A hydrophobic surface beside the edge of a β-strand poses two chemical problems for a binder: nonpolar side chains have to be covered, and backbone groups that lose their water need new hydrogen-bond partners. The site considered here, on a response regulator transcription factor from Actinomycetes, presented both. All structures and effects on binding described below were predicted by computation, and none was measured.

The target sequence, possibly a single domain of the protein: MSSGDGSIRVLVADDHPVVRGGLIALLETLDGVRVVGQVGTGREAVGAALAQQPDVVVMDLRMPDLDGVAATRQIRARAPGVAVLVLTMFEEDSWYRRRWRRVLAGTC

The starting design, a 70-residue minibinder: SIRDVIRNPGAIVIFLALSSLQDRAEFELFPGEGEIRIRVRRVSEDRYRVEMVDDSGERVVFFVDRSDLQ

Computed backbone of the complex, before any changes:
């Protein structure tokens, strides 16, 4: 059903449940964006990208099994219609991650 | 290409939403072919400066108002 013109289908891949939940909550406040899945490992991200064919995968690099770089490479090779957006700020900014949790948990 | 990303508002909406919690954010986007580095900086309470550089070195800079996303 998602044509890509009316609704952007997003898969979220992050192994930190609080961060993942926060990303999903934020994305679901956006008009025209729908989260179609969430996964916690790089292997799961590849599998879900192939199965769900989302428009965008929001990818955290720090995941067990298959890291985000390797998962991105496989998605590009096996599901070329899927774009991957990698979150590079999370690796060096623990304050950013804590800020995310505070905003999404209702504490500022 | 960068033009394909700009014409596909989904990725733009997503990284701008993620950027709204801070004054600066950086992303790498893999839109199928190649790699695009994205740097977002808030320049006023409602306006963001977006810089994209692809792996050929092509650079595009544009501004987006947060109100246009919501």
């Amino acid at each position: 059903m998602s044509s890509g013109d009316g609704s952007i289908r997003v898969l979220v891949a992050d192994d930190h449940p609080v961060v993942r939940g926060g990303l999903i909550a934020l994305l679901e406040t956006l008009d025209g964006v729908r989260v179609v899945g969430q996964v916690g490992t790089g292997r799961e991200a590849v599998g879900a990208a192939l199965a769900q064919q989302p428009d965008v995968v929001v990818m955290d690099l720090r995941m067990p099994d298959l890291d985000g770089v390797a998962a991105t490479r496989q998605i590009r090779a096996r599901a070329p219609g899927v774009a991957v957006l990698v979150l590079t700020m999370f690796e060096e900014d623990s304050w950013y991650r804590r800020r995310w949790r505070r905003v999404l948990a209702g504490t500022c | 290409s960068i033009r394909d990303v700009i014409r596909n508002p989904g990725a733009i909406v997503i990284f701008l939403a993620l950027s709204s919690l801070q004054d600066r954010a950086e992303f790498e986007l893999f839109p199928g072919e190649g790699e695009i580095r994205i740097r977002v900086r808030r320049v006023s309470e409602d306006r963001y400066r977006v810089e994209m550089v692809d792996d050929s070195g092509e650079r595009v800079v544009f501004f987006v108002d947060r109100s246009d996303l919501q």

At the start, the binder's second helix lay against target V10, L27, L30, V56, V58 and L85, while its first strand made backbone hydrogen bonds to target V84, V86 and T88. Each candidate was made from the running best and compared with it. All substitutions were in the binder, and target residues are labelled as such.

The candidate F27L/G34E was a much poorer predicted binder than the starting design. F27 had rested on target L85 and L87, and the backbone of loop residue G34 had hydrogen-bonded to target R76. The variant could not be placed reliably on the target, so a smaller side chain at 27 and a less flexible loop were only possible explanations.

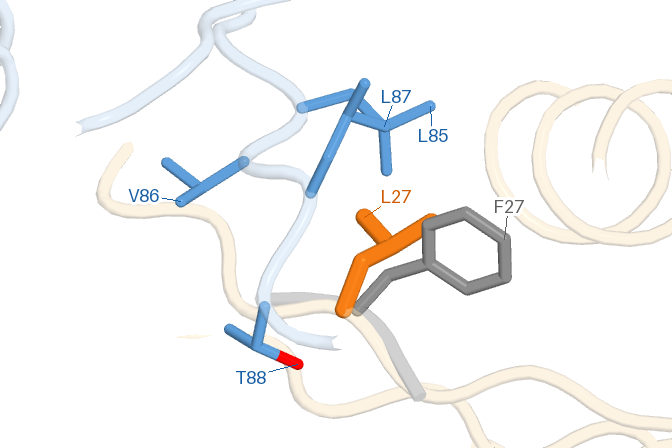
F27L laid onto the earlier pose beside target L85, V86, L87 and T88, with the old side chain gray, the new one orange and target residues blue. Only one of the repeated predictions is pictured each time, with dashes for its possible hydrogen bonds; a bond that most other predictions lack is treated as absent in the text.

L29M/F30I was predicted to impair binding severely. In the first strand, L29 had contacted target L85, while F30 had covered target T72, R76, V84 and V86 and paired its backbone with target V84. No dependable model of the complex emerged. Isoleucine may have been too short to replace the ring, though the methionine could also have contributed.

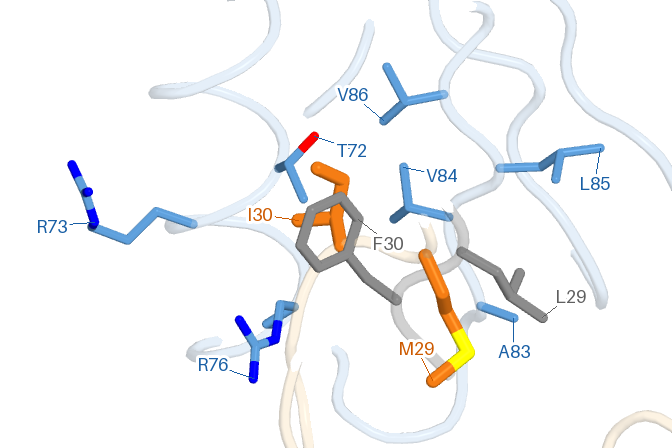
F30I and L29M laid onto the earlier pose, near target T72, R76, V84, L85 and V86.

P9S/A11G/E33I also gave a far poorer predicted binder. P9 had made no lasting contact, A11 had only grazed target V56, and E33 had only grazed target R76. These contacts did not explain the loss, and the variant's position was uncertain. Glycine may have destabilized the second helix.

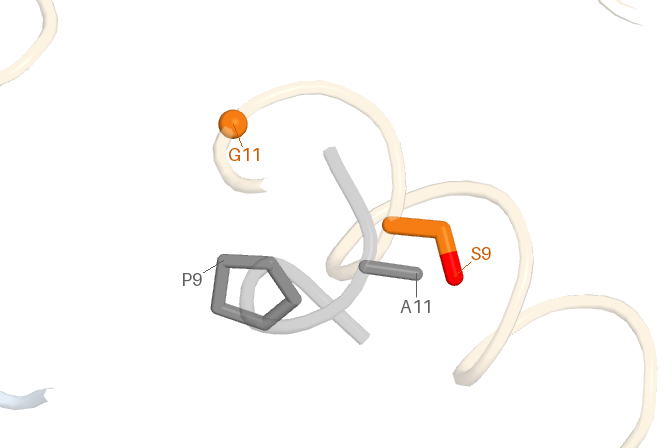
P9S and A11G laid onto the earlier pose, with no target residue near enough to draw.

A11L/E35V was predicted to improve binding and became the running best. Where alanine had scarcely reached target V56, L11 lay against both target I8 and V56, and I14, a helical turn away, gained contacts with target I8 and V33. Position 35, in the second strand, had no steady contact before or after. Better coverage by leucine was the likelier explanation, although the substitutions were not separated.

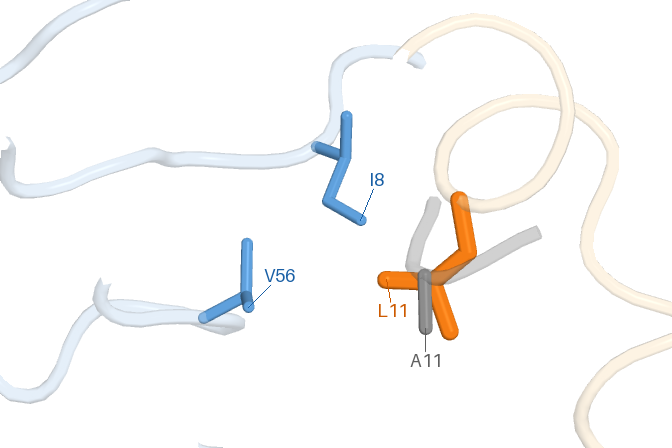
A11L beside target I8 and V56.

F15M produced a better predicted binder and was carried forward. From the second helix, phenylalanine had only brushed target L85, whereas methionine settled against it. A flexible, unbranched side chain could probably adapt to a surface that the rigid ring met poorly. The gain came even though binder R37 now lay near the like charge of target R97.

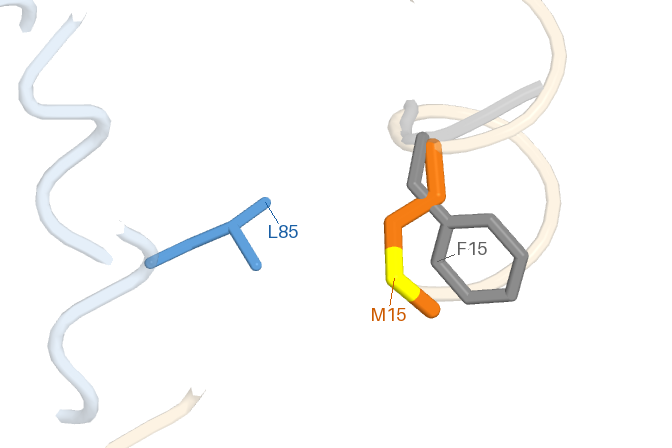
F15M beside target L85.

With E26R/F30K/L69R, predicted binding was greatly impaired. E26 had formed a salt bridge with target R97, though it also lay near target E91. F30 had sat among target T72, V84, V86 and L104, and L69 had made no steady contact. The variant had no reliable placement. Lysine in a largely nonpolar pocket was a plausible cause, as was reversing the charge beside target R97.

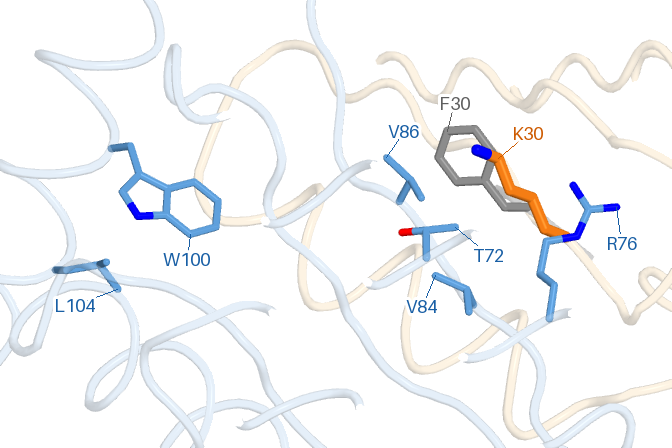
F30K among target T72, R76, V84, V86, W100 and L104.

G10D/L11V was a much poorer predicted binder. L11 had fitted against target I8 and V56, but the shorter valine only skimmed target V56 and L85. D10 pressed on target I8, which glycine had hardly reached, putting a carboxylate against a hydrocarbon side chain. Either change could have been costly, and new contacts from binder I14 and L18 did not compensate.

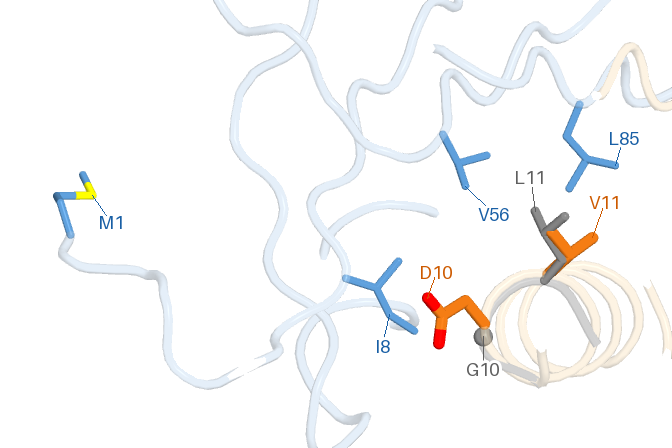
G10D and L11V with target M1, I8, V56 and L85.

L29K/D68E was predicted to impair binding heavily. L29 had lain on target L85, whereas D68 had no regular partner on the target. Without a trustworthy model of the variant, the simplest inference was that a charged lysine did not suit the nonpolar face of the first strand.

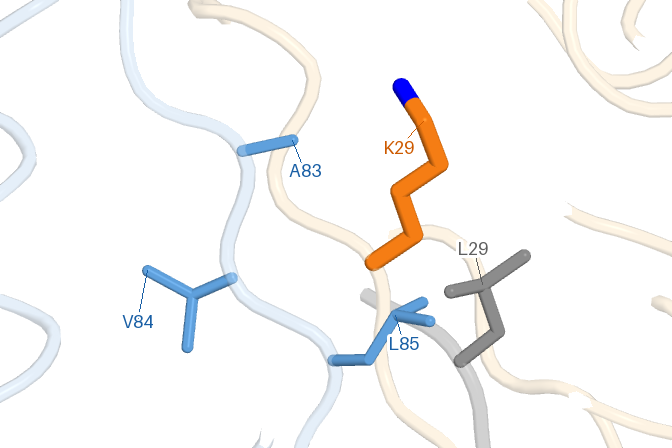
L29K near target A83, V84 and L85.

L18W/G32D made a poorer predicted binder. L18 had lightly touched target L23, L26, V58, L87 and M89, and tryptophan made firmer contact with target L23 and L87. D32 kept the loop's backbone hydrogen bond to target R76 and added a bond to the backbone of target G81. However, I14 lost target I8 and L21 lost target L26, suggesting that the bulky indole gained its contacts at the expense of the rest of the helix.

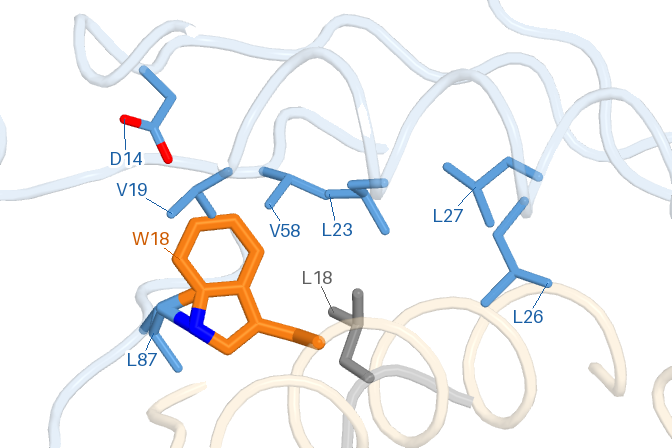
L18W among target residues including L23, L26, L27, V58 and L87.

R24Q/F27L was predicted to impair binding. R24, in the first strand, had formed a salt bridge with target E91, while glutamine merely brushed target F90. L27 still reached target L85 and L87, as F27 had. The loss could have come from the missing charge pair, leucine's smaller surface, or both.

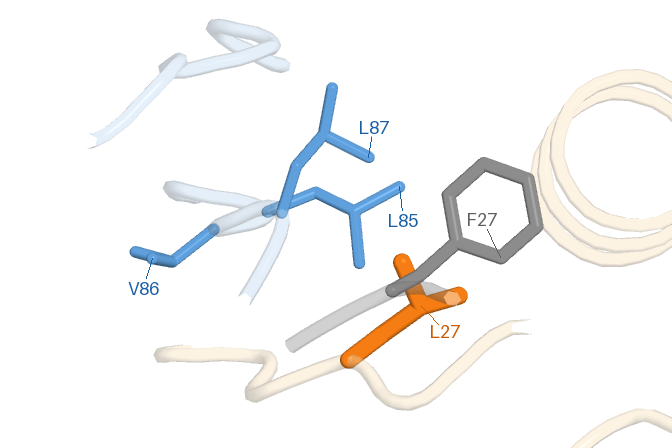
F27L beside target L85, V86 and L87.

V13Y/F27W was a far poorer predicted binder. V13 had sat firmly on target L30, but tyrosine made only glancing contact with target L30, D31 and V33. W27 kept target L85 and L87 and added target V86, while E26 lost its salt bridge to target R97. The larger rings may have shifted the fit of helix and strand.

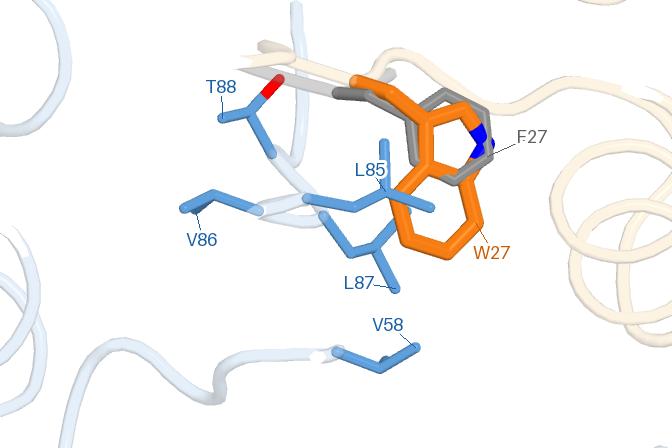
F27W with target V58, L85, V86, L87 and T88.

For I14F/G32R, the prediction was sharply impaired binding. I14 had nestled among target I8, L27 and V33, and the G32 backbone had bonded to target R76. No reliable complex was obtained. Phenylalanine might have crowded the helix's seat, and the new arginine might have been repelled by target R76.

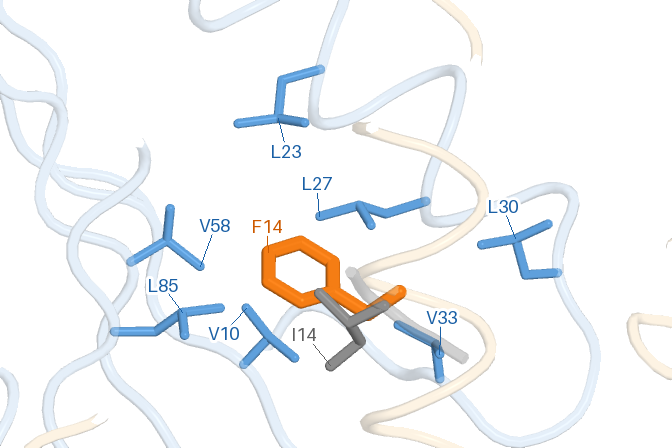
I14F among target V10, L23, L27, L30, V33, V58 and L85.

R24E/L69R/Q70T yielded a poorer predicted binder. Position 24 exchanged its salt bridge with target E91 for contact with target W95. Position 69 had no steady contact in either form, and T70 lacked the faint contacts of Q70 with target M1 and D31. The lost salt bridge may have mattered, but its effect could not be separated from the changes in the tail.

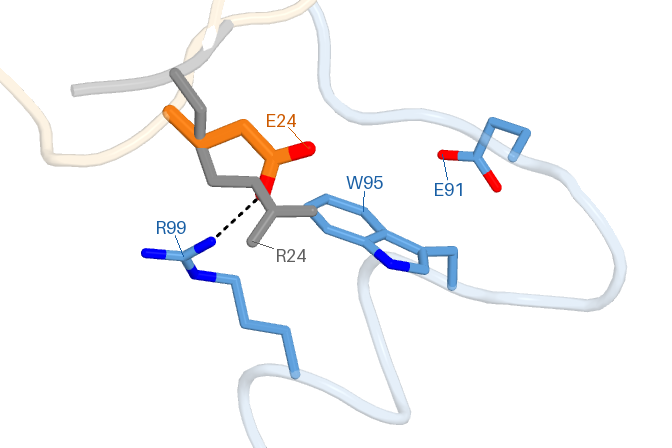
R24E near target E91, W95 and R99.

R24N/F30W was predicted to impair binding greatly. N24 had no lasting contact in place of the salt bridge to target E91. W30 kept the backbone pairing with target V84 and reached target R76, but lost target V86 and L104, and the bridge from E26 to target R97 also disappeared. The indole perhaps could not sit as deeply as phenylalanine, although either substitution could have contributed.

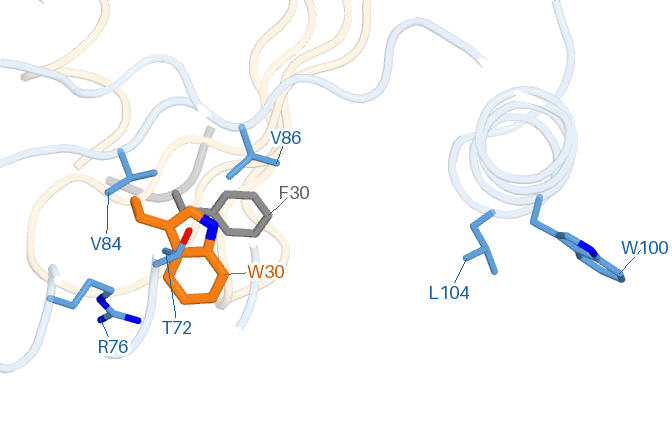
F30W among target T72, R76, V84, V86, W100 and L104.

S19A/R37A was a better predicted binder and became the running best. R37, in the second strand, had held its positive charge near target R97 and R101, whereas alanine only grazed target R101. Relief of that repulsion was a reasonable explanation. Position 19 made no steady contact either way, but alanine there may also have stabilized the helix.

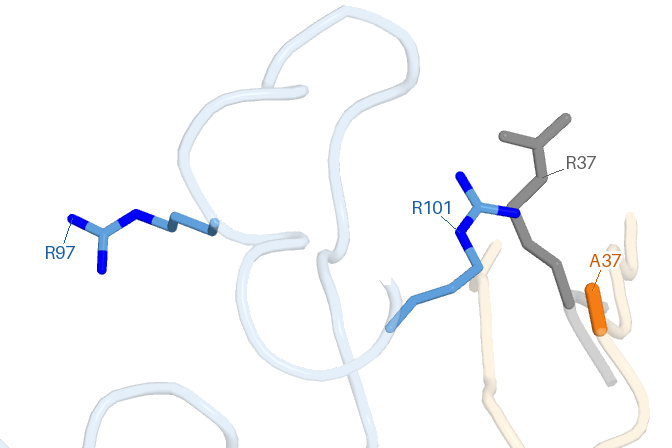
R37A near target R97 and R101.

R24E alone left predicted binding essentially unchanged and was not kept. In this running best, R24 lay against target F90 instead of bridging to target E91, and glutamate did the same. The contact probably relied on the aliphatic part of the side chain, so the sign of the charge mattered little in this setting.

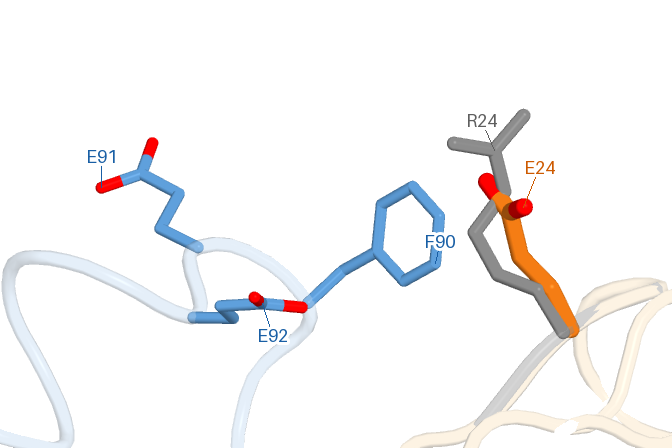
R24E beside target F90, E91 and E92.

N8D/E28F/P31R was predicted to improve binding, and all three substitutions were carried forward. F28 kept the backbone pairing with target V86 but traded glutamate's salt bridge to target R101 for packing against target T88 and R97. R31 lay on target A83, which proline had hardly reached, while D8 lost a faint contact with target I8. F30 also gained target V103, and V35 gained target L104. Broader packing seemed to outweigh the lost charge pair, though no single substitution could be credited.

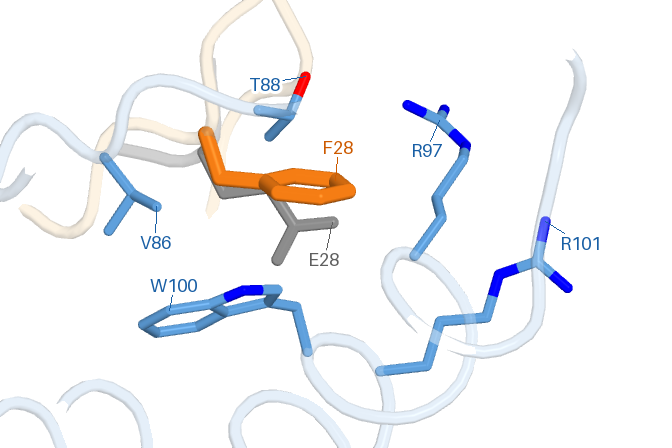
E28F with target V86, T88, R97, W100 and R101.

A25K/Q70I was a much poorer predicted binder. A25 had just touched target F90, and Q70 had just touched target D31. Neither replacement held a contact, while R24 gained a salt bridge to target D60. The contacts did not account for so large a loss.

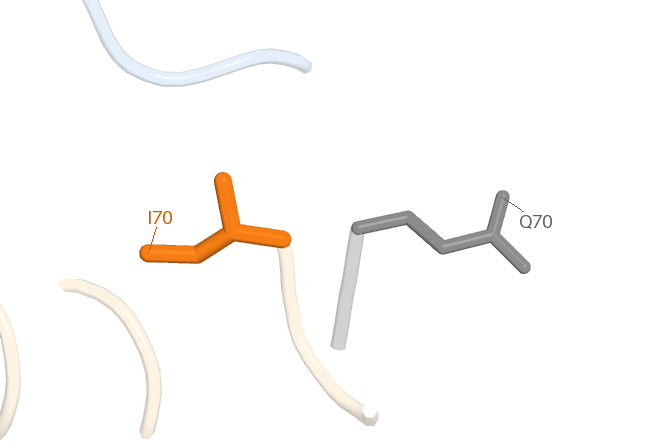
Q70I, with no target residue near enough to draw.

A17L was predicted to impair binding. Alanine had fitted against target L26 and L30, and leucine kept both and added target L27, while binder R39 gained target F90. Since the extra contact did not help, a small side chain probably let the binder's helix lie more comfortably against the target.

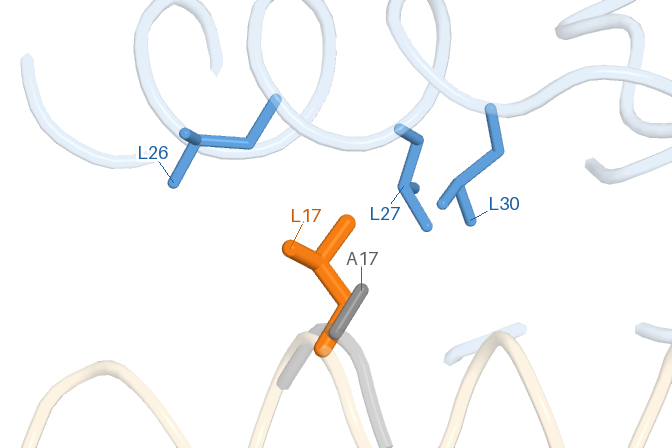
A17L beside target L26, L27 and L30.

The best design overall carried N8D/A11L/F15M/S19A/E28F/P31R/E35V/R37A. It was a far better predicted binder than the starting design, and its interface was modelled with confidence.

Its sequence: SIRDVIRDPGLIVIMLALASLQDRAEFFLFRGEGVIAIRVRRVSEDRYRVEMVDDSGERVVFFVDRSDLQ

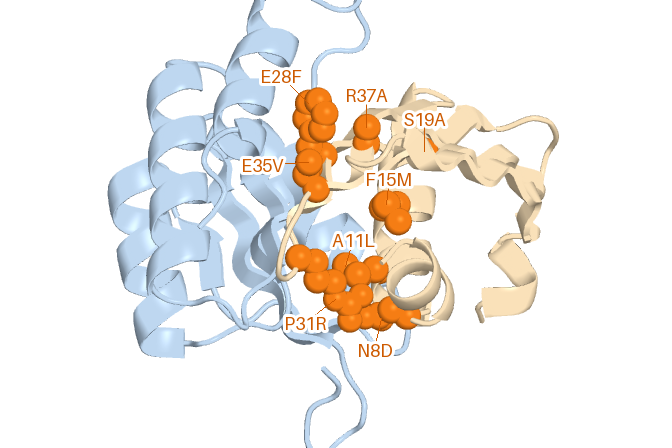
The whole final complex, with the target pale blue, the binder pale orange and side chains that differ from the start shown as orange spheres.

The predictions favored a helix with a closely fitted aliphatic face. L11 covered target I8 and V56, I14 met target I8, L27 and V33, the flexible M15 reached target L85, and L18 lay on target L87. V13, a small A17 and L21 covered the patch formed by target L26 and L30. Beside the helix, they favored a strand whose backbone at 26, 28 and 30 paired with target T88, V86 and V84. Its side chains were largely nonpolar: F27 and L29 over target L85, F28 against target T88 and R97, and F30 in the pocket lined by target T72, R76, V84, V86, W100, V103 and L104. A small neutral residue suited position 37 near the target's arginines, while position 24 accepted either charge once it rested on target F90.

The predictions disfavored leucine at 17 and, on the less direct evidence of combined substitutions, aromatic bulk at 13, 14 and 18, side chains shorter than leucine at 11, charges at 10, 29 and 30, and every replacement tried for F27 or F30.